The target was cyclic pyranopterin monophosphate synthase from Desulfovibrionales, possibly a single domain of it.

Target sequence: MGAMFSHMTENGDLTMVDVGDKEQTQRLAMARGEIILSAKTLDLLLEKALPKGDVLATAKVAGIMAAKRTSELIPLCHTLNLSYVDLRFTVDVQRLRIIIDSEIRCTGQTGAEMEALMAVQVAALTIYDMCKAVQKDIVVGPCRLMHKSGGRGGTYEAISDDDHPTDDPVE

Starting minibinder sequence: MLRLVYRDPALDYTSVIEAEREENALRIRFTYEQDGRSLDVEVTIPGTPAEIARVYAYIVRYAERLAEEHPDRVELEA

Structure prediction before any mutation:
Amino acid sequence: MGAMFSHMTENGDLTMVDVGDKEQTQRLAMARGEIILSAKTLDLLLEKALPKGDVLATAKVAGIMAAKRTSELIPLCHTLNLSYVDLRFTVDVQRLRIIIDSEIRCTGQTGAEMEALMAVQVAALTIYDMCKAVQKDIVVGPCRLMHKSGGRGGTYEAISDDDHPTDDPVE
Amino acid sequence: MLRLVYRDPALDYTSVIEAEREENALRIRFTYEQDGRSLDVEVTIPGTPAEIARVYAYIVRYAERLAEEHPDRVELEA
């Protein structure tokens, strides 16, 4: 029996995975993404943050709202009761990007990995929207899951380039 | 190191900006409060000491300008 995609039967029909028998557990998910901006746009973003923090504050709120609404947008995801949602920003001036990290905790029968990914992506799109009058060629970069724990499948952690256990197919 | 407090009592609004230089990063915390609600935003700006000094100097200059424009609303500590 080969691997199957989530939410699909052996016949290829879509189904929502039944989790009713699963134990309620404490679950953690963390995701990371980036948005690539010009030096001019980054300078203006930091300048505007001082009195009111419009761009990054709005992006954080939007990411939190998106995490809470993930099941409305990803059709076969279960609704979760999130107990903690946070986003943190790293402004990498040298590489002209903002790194966005999400952290989501819940108690439930499924994990919050889609909520963590949604939070990052909507925060990035919010930065895009607020900066697009200044820069037309903004790029939303890669987004990935960094950590997942609390489920029956055990803990997942993304492996950095420096760690000798890697996801690369070489091994 | 830098702390700026901006208050607008007519709007029940307060923002606090705290910036601290570390060896290889500038860490900035923005705290916004209005109508009994608050939001913290944490930002890290990595870089060499020279790069951090330039960004920090920019932030200080802007903070000083804001204090000049709104002397009754801004408290600034370097």

All structures and effects on binding described here were computed, and none of the binders was made or tested.

The first candidate, Y32→H, was predicted to destabilize the complex severely. In the starting design, Y32 on the binder's third strand lay against target K52, G53 and A57 and hydrogen-bonded to the G53 backbone. Histidine is shorter and may have covered this patch less well, although the variant gave no reliable binding pose in which to check. The starting sequence remained the working design.

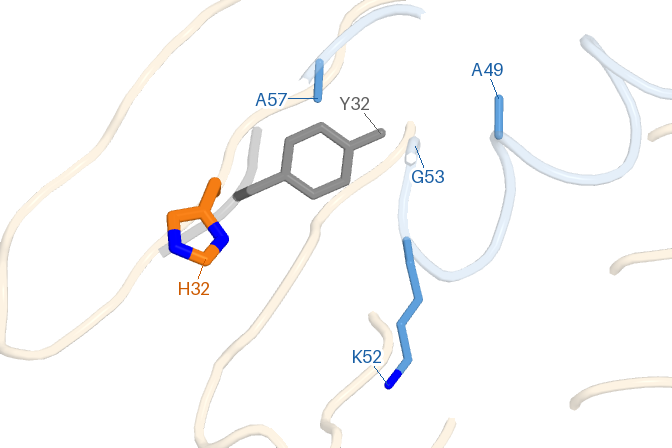
Y32→H overlaid on the earlier pose near target A49, K52, G53 and A57, with the old side chain in gray, the new one in orange and target residues in blue. Only one of the repeated predictions is pictured each time, with dashes for its possible hydrogen bonds; the discussion ignores those that don't recur across predictions.

L66→Y, in the binder's helix, was expected to reduce affinity sharply. The leucine had rested on target P51, a nonpolar contact that may have left little room for a long, rigid aromatic side chain. The tyrosine variant could not be placed on the target with confidence and was dropped.

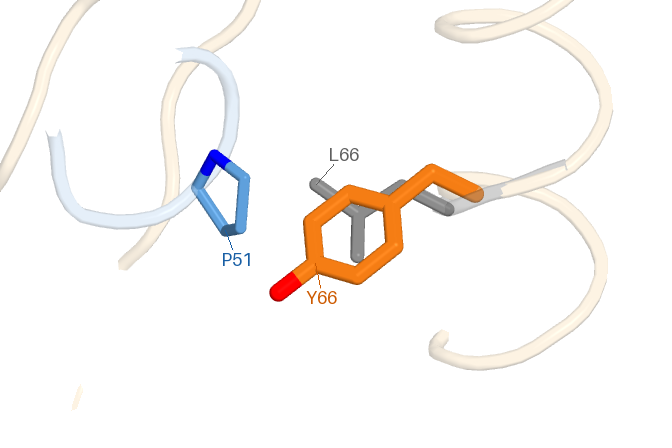
L66→Y overlaid on the earlier pose beside target P51.

With R65→Y, the model again predicted a large loss of stability for the complex. R65, also in the binder's helix, had only grazed target E47, and the variant had no dependable pose. Losing a positive charge near that glutamate may have mattered, but so faint a contact did not explain the size of the effect.

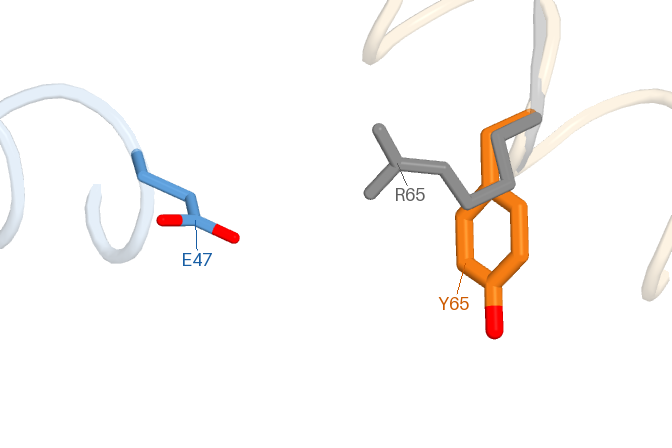
R65→Y overlaid on the earlier pose beside target E47.

Y13→M, on the binder's second strand, was expected to reduce affinity greatly. The tyrosine had made only marginal contact with target K52, and with methionine no convincing pose emerged. The contacts offered no clear reason, and the working design kept Y13.

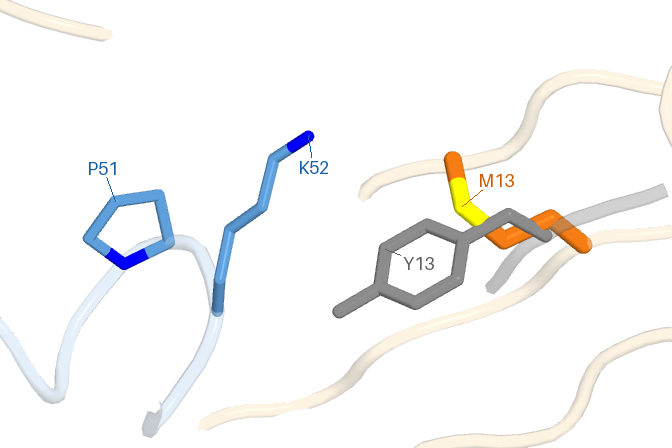
Y13→M overlaid on the earlier pose near target P51 and K52.

The candidate V41→N was predicted to destabilize the complex strongly. V41, on the binder's fourth strand, had sat against target A57 and F89, whereas the variant's placement was uncertain. Asparagine probably suited the site poorly because it brought a polar amide to a nonpolar surface, and it also favors strands less than valine does.

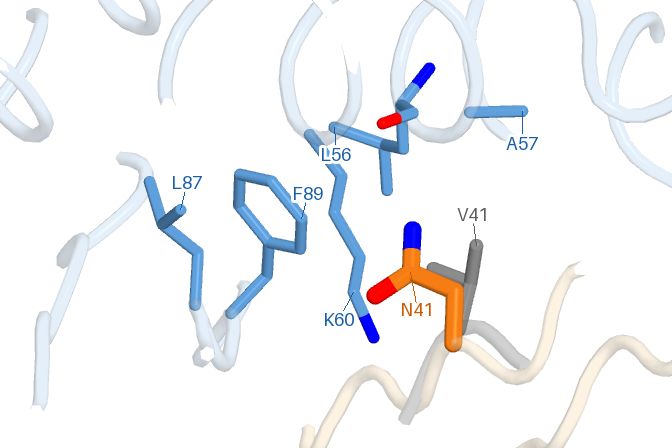
V41→N overlaid on the earlier pose among target L56, A57, K60, L87 and F89.

For L66→F, expected affinity fell steeply. Phenylalanine still contacted target P51, as leucine had, but the binder shifted and its Y58 no longer packed against target E47. Together with the tyrosine result, this suggested that an aromatic ring at position 66 fitted poorly with or without a hydroxyl. Leucine was retained.

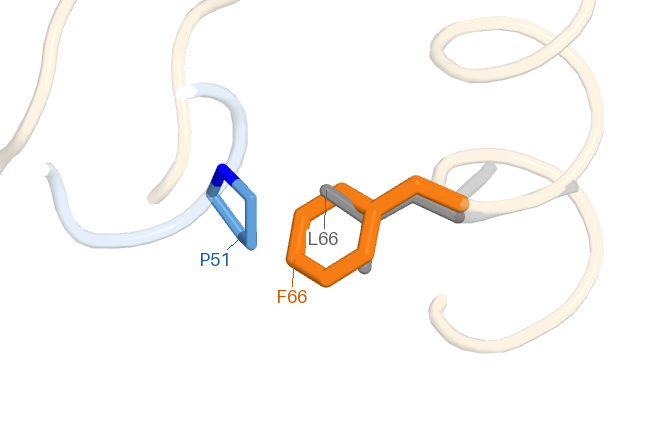
L66→F beside target P51.

Y62→E was predicted to leave the complex far less stable. From the binder's helix, Y62 had spread across target E47, L50 and P51; no trustworthy pose was found once it was replaced. Glutamate removed the broad ring and put a negative charge near target E47, and either could have contributed.

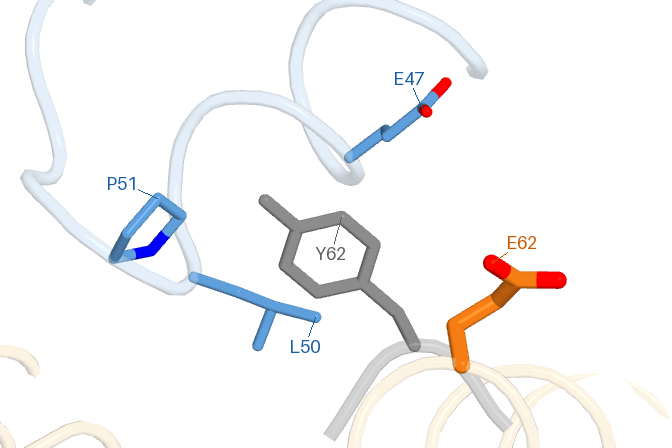
Y62→E overlaid on the earlier pose near target E47, L50 and P51.

A large reduction in affinity was also expected from I45→E, on the binder's fourth strand. The isoleucine had only brushed target L46, V91 and V93, and the variant lacked a well-defined pose. Those neighbors are all hydrophobic, so the likely cost was placing a carboxylate where it would be poorly solvated.

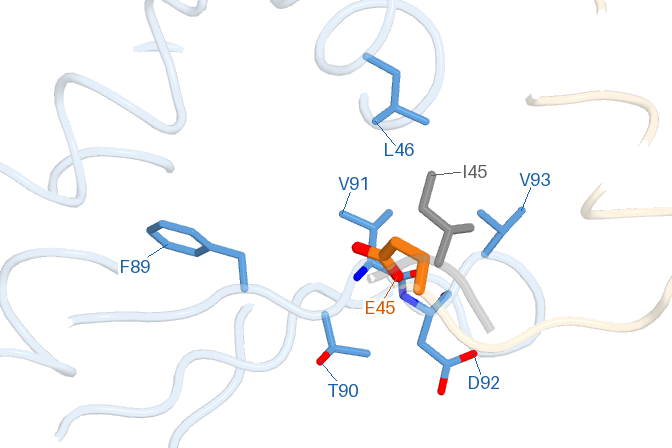
I45→E overlaid on the earlier pose near target L46 and the stretch from F89 to V93.

I59→V, in the binder's helix, was expected to enhance affinity greatly. Isoleucine had pressed on target L50, while valine, smaller by one carbon, made only light contact with target P51. The gains appeared elsewhere: binder I45 packed against target V91, binder E51 hydrogen-bonded to target Q94, and binder R54 formed a salt bridge with target D43. The smaller side chain may have let the binder settle more closely onto the target. This candidate became the working design.

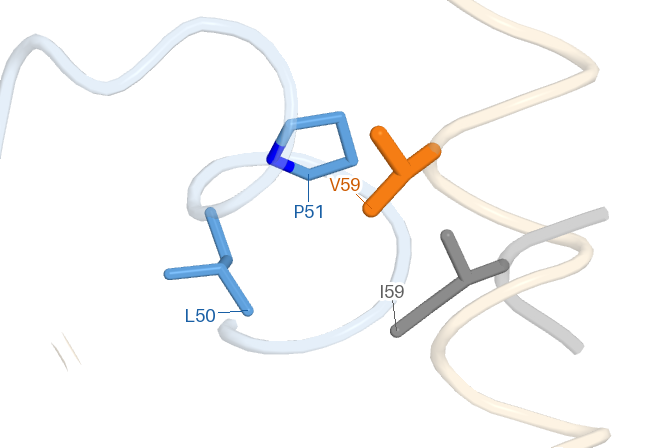
I59→V near target L50 and P51.

On that background, V41→W was predicted to destabilize the complex severely. Binder V41 had been nestled against target L56, A57 and F89, and the tryptophan variant yielded no reliable pose. The indole was probably too bulky. Since asparagine had also fared badly, the site appeared to need a side chain both compact and nonpolar.

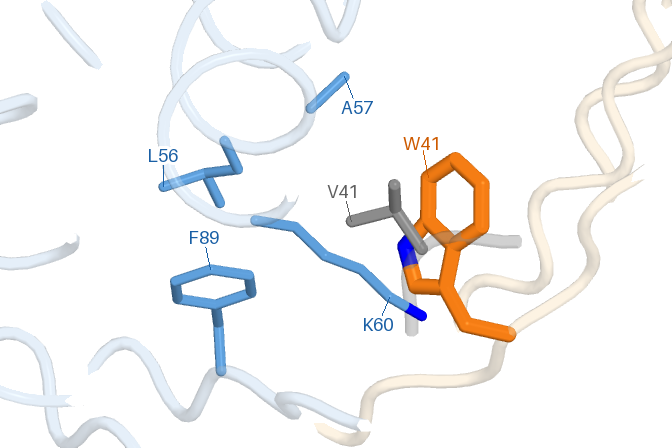
V41→W overlaid on the earlier pose among target L56, A57, K60 and F89.

D40→P was expected to reduce affinity and was not kept. The backbone of this fourth-strand binder residue hydrogen-bonded to target K60 both before and after, so the contacts did not account for the loss. Proline may have strained the strand, or the aspartate's charge may have been useful near the lysine.

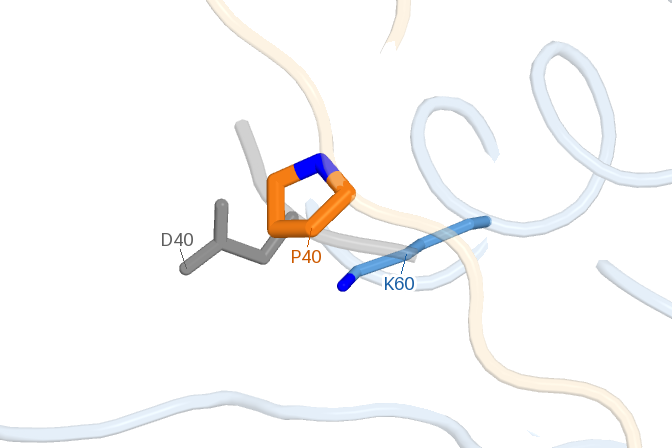
D40→P beside target K60.

P46→L, further along the same binder strand, was predicted to stabilize the complex. Like the proline, leucine lay against target T90, but its backbone also hydrogen-bonded to the backbones of target V91 and V93. Proline has no amide hydrogen and restricts the chain, so removing it probably let the pairing between binder and target strands extend. Binder V43, I45 and T48 gained packing against target F89, L50 and Q94, respectively, while binder E51 lost its hydrogen bond to target Q94. The working design now carried I59→V/P46→L.

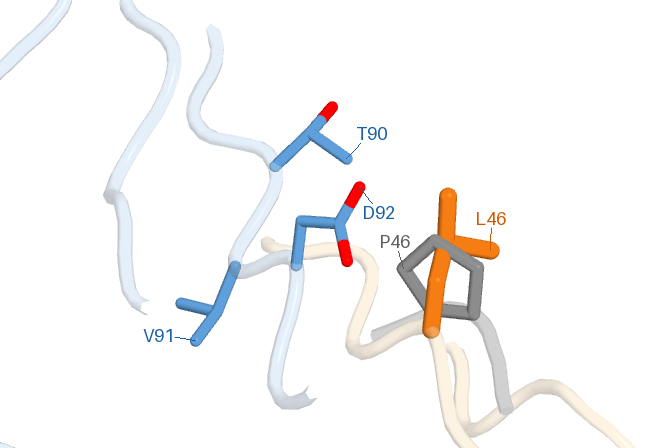
P46→L beside target T90, V91 and D92.

Q34→R, on the binder's third strand, left expected affinity essentially unchanged. Neither glutamine nor arginine made lasting contact with the target, so the added charge apparently had nothing to engage. The working design stayed as it was.

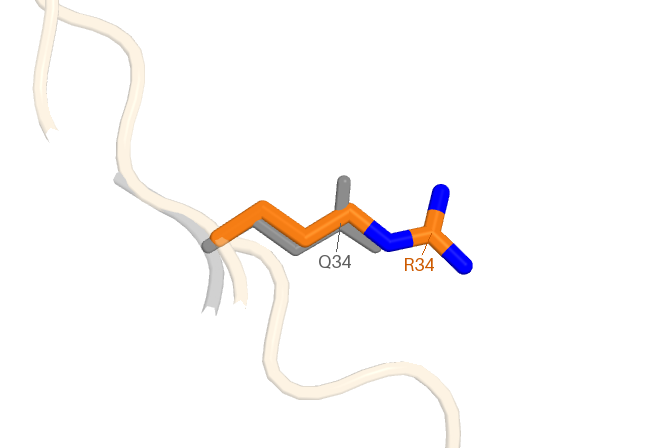
Q34→R, with no target residue close enough to be drawn.

Y32→H, this time made in the working design with I59→V/P46→L, was predicted to have little effect on the stability of the complex. Tyrosine had hydrogen-bonded to the backbone of target K52 and G53 and leaned on target A57. Histidine only skimmed those residues, and binder V43 lost its packing against target F89. The contrast with the starting design suggested that an interface better anchored elsewhere depended less on Y32. The substitution was not adopted.

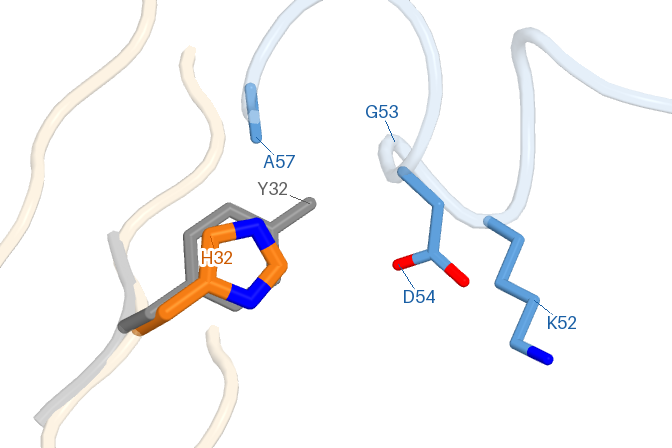
Y32→H near target K52, G53, D54 and A57.

No appreciable change in affinity was expected from A50→E, in the binder's helix. The position had no persistent target contact with either residue, which probably explained why a new negative charge was tolerated. Alanine stayed.

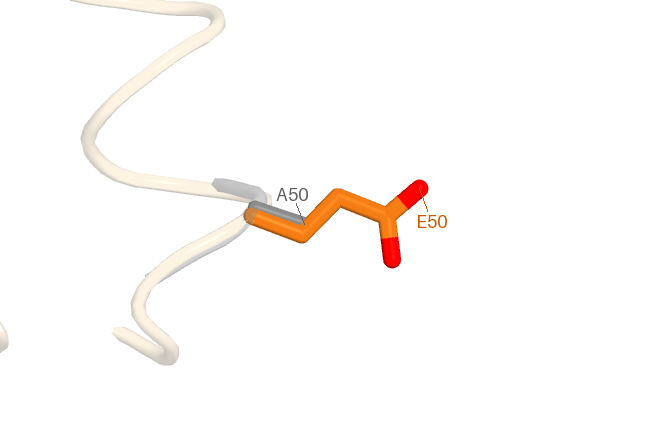
A50→E, with no target residue near enough to be shown.

With binder L46→K, the complex was predicted to be about as stable as before. Lysine kept both the packing against target T90 and the backbone hydrogen bonds to target V91 and V93. That such different side chains performed alike supported the idea that the earlier gain came from freeing the backbone of proline. The working design retained leucine.

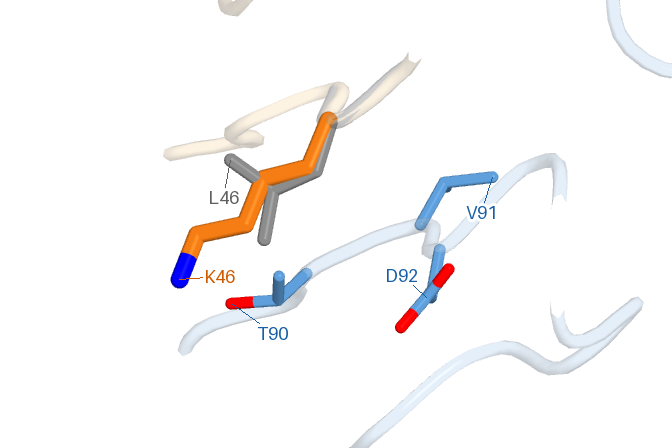
L46→K beside target T90, V91 and D92.

F30→H, on the binder's third strand, made little difference to expected affinity. Phenylalanine had covered target L50, K52 and G53. Histidine still packed against L50 and G53 and added hydrogen bonds to the backbone of target L50 and P51, while binder V43 gained contact with target L50. The polar interactions may have offset the loss of nonpolar surface, and the candidate was not carried forward.

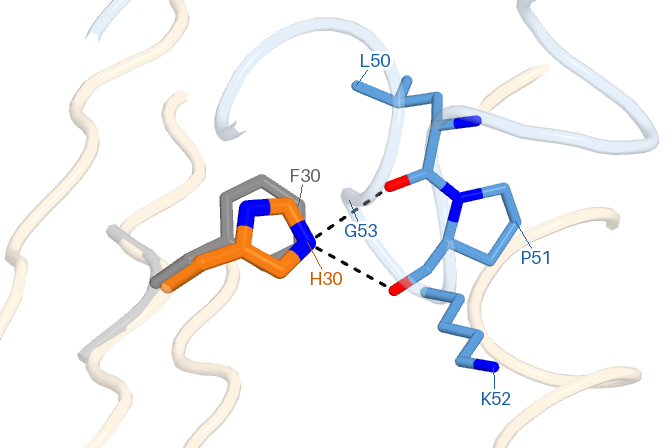
F30→H near target L50, P51, K52 and G53.

F30→Q was predicted neither to stabilize nor to destabilize the complex noticeably. Glutamine traded the ring's packing for a hydrogen bond to the backbone of target L50. Binder Y32 lost its hydrogen bond to target G53 and its contact with target A57, and binder V43 no longer packed against target F89. The contacts did not explain why these losses cost so little, and phenylalanine was kept.

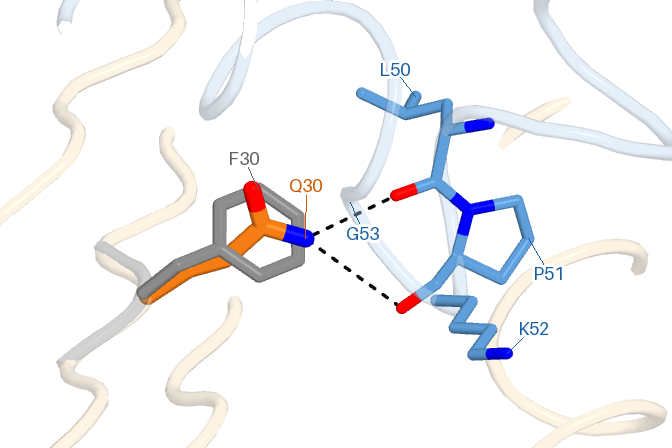
F30→Q near target L50, P51, K52 and G53.

The best design overall carried I59→V/P46→L. It had a confidently modelled interface and was expected to have much higher affinity than the starting design.

Final sequence: MLRLVYRDPALDYTSVIEAEREENALRIRFTYEQDGRSLDVEVTILGTPAEIARVYAYVVRYAERLAEEHPDRVELEA

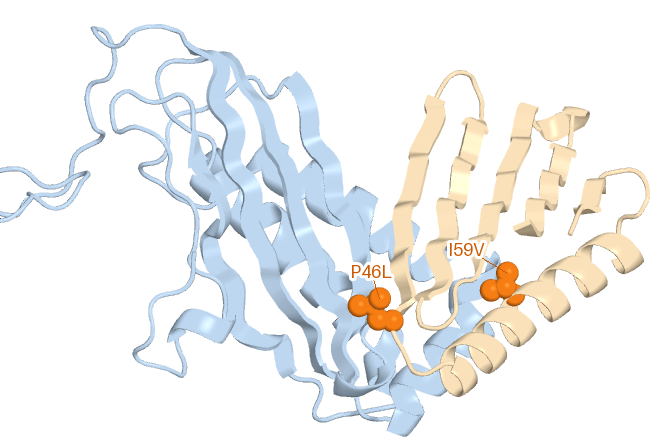
The whole final complex, with the target in pale blue, the binder in pale orange and the side chains that differ from the start as orange spheres.

For this target, the predictions favored a binder strand paired with the target backbone at F89, V91 and V93, through binder E42, T44 and L46. Proline was unfavorable at binder positions 40 and 46, whereas leucine and lysine served equally at 46. Position 41 called for a compact nonpolar side chain against target L56, A57 and F89, rather than an amide or a bulky ring. At position 45, near target L50 and V91, hydrophobic isoleucine was strongly preferred to glutamate.

Along the binder's helix, the predictions favored valine over isoleucine at 59, tyrosine over glutamate at 62, and leucine over aromatic residues at 66, all near target P51. The final model also had salt bridges from binder E42, R54 and R61 to target R88, D43 and E47, respectively, though these binder positions were never varied. Binder Y13 and R65 were safest left alone despite their faint starting contacts. In the improved design, positions 30 and 32 tolerated the polar replacements tried, and positions 34 and 50 accepted a charge, all without predicted gain.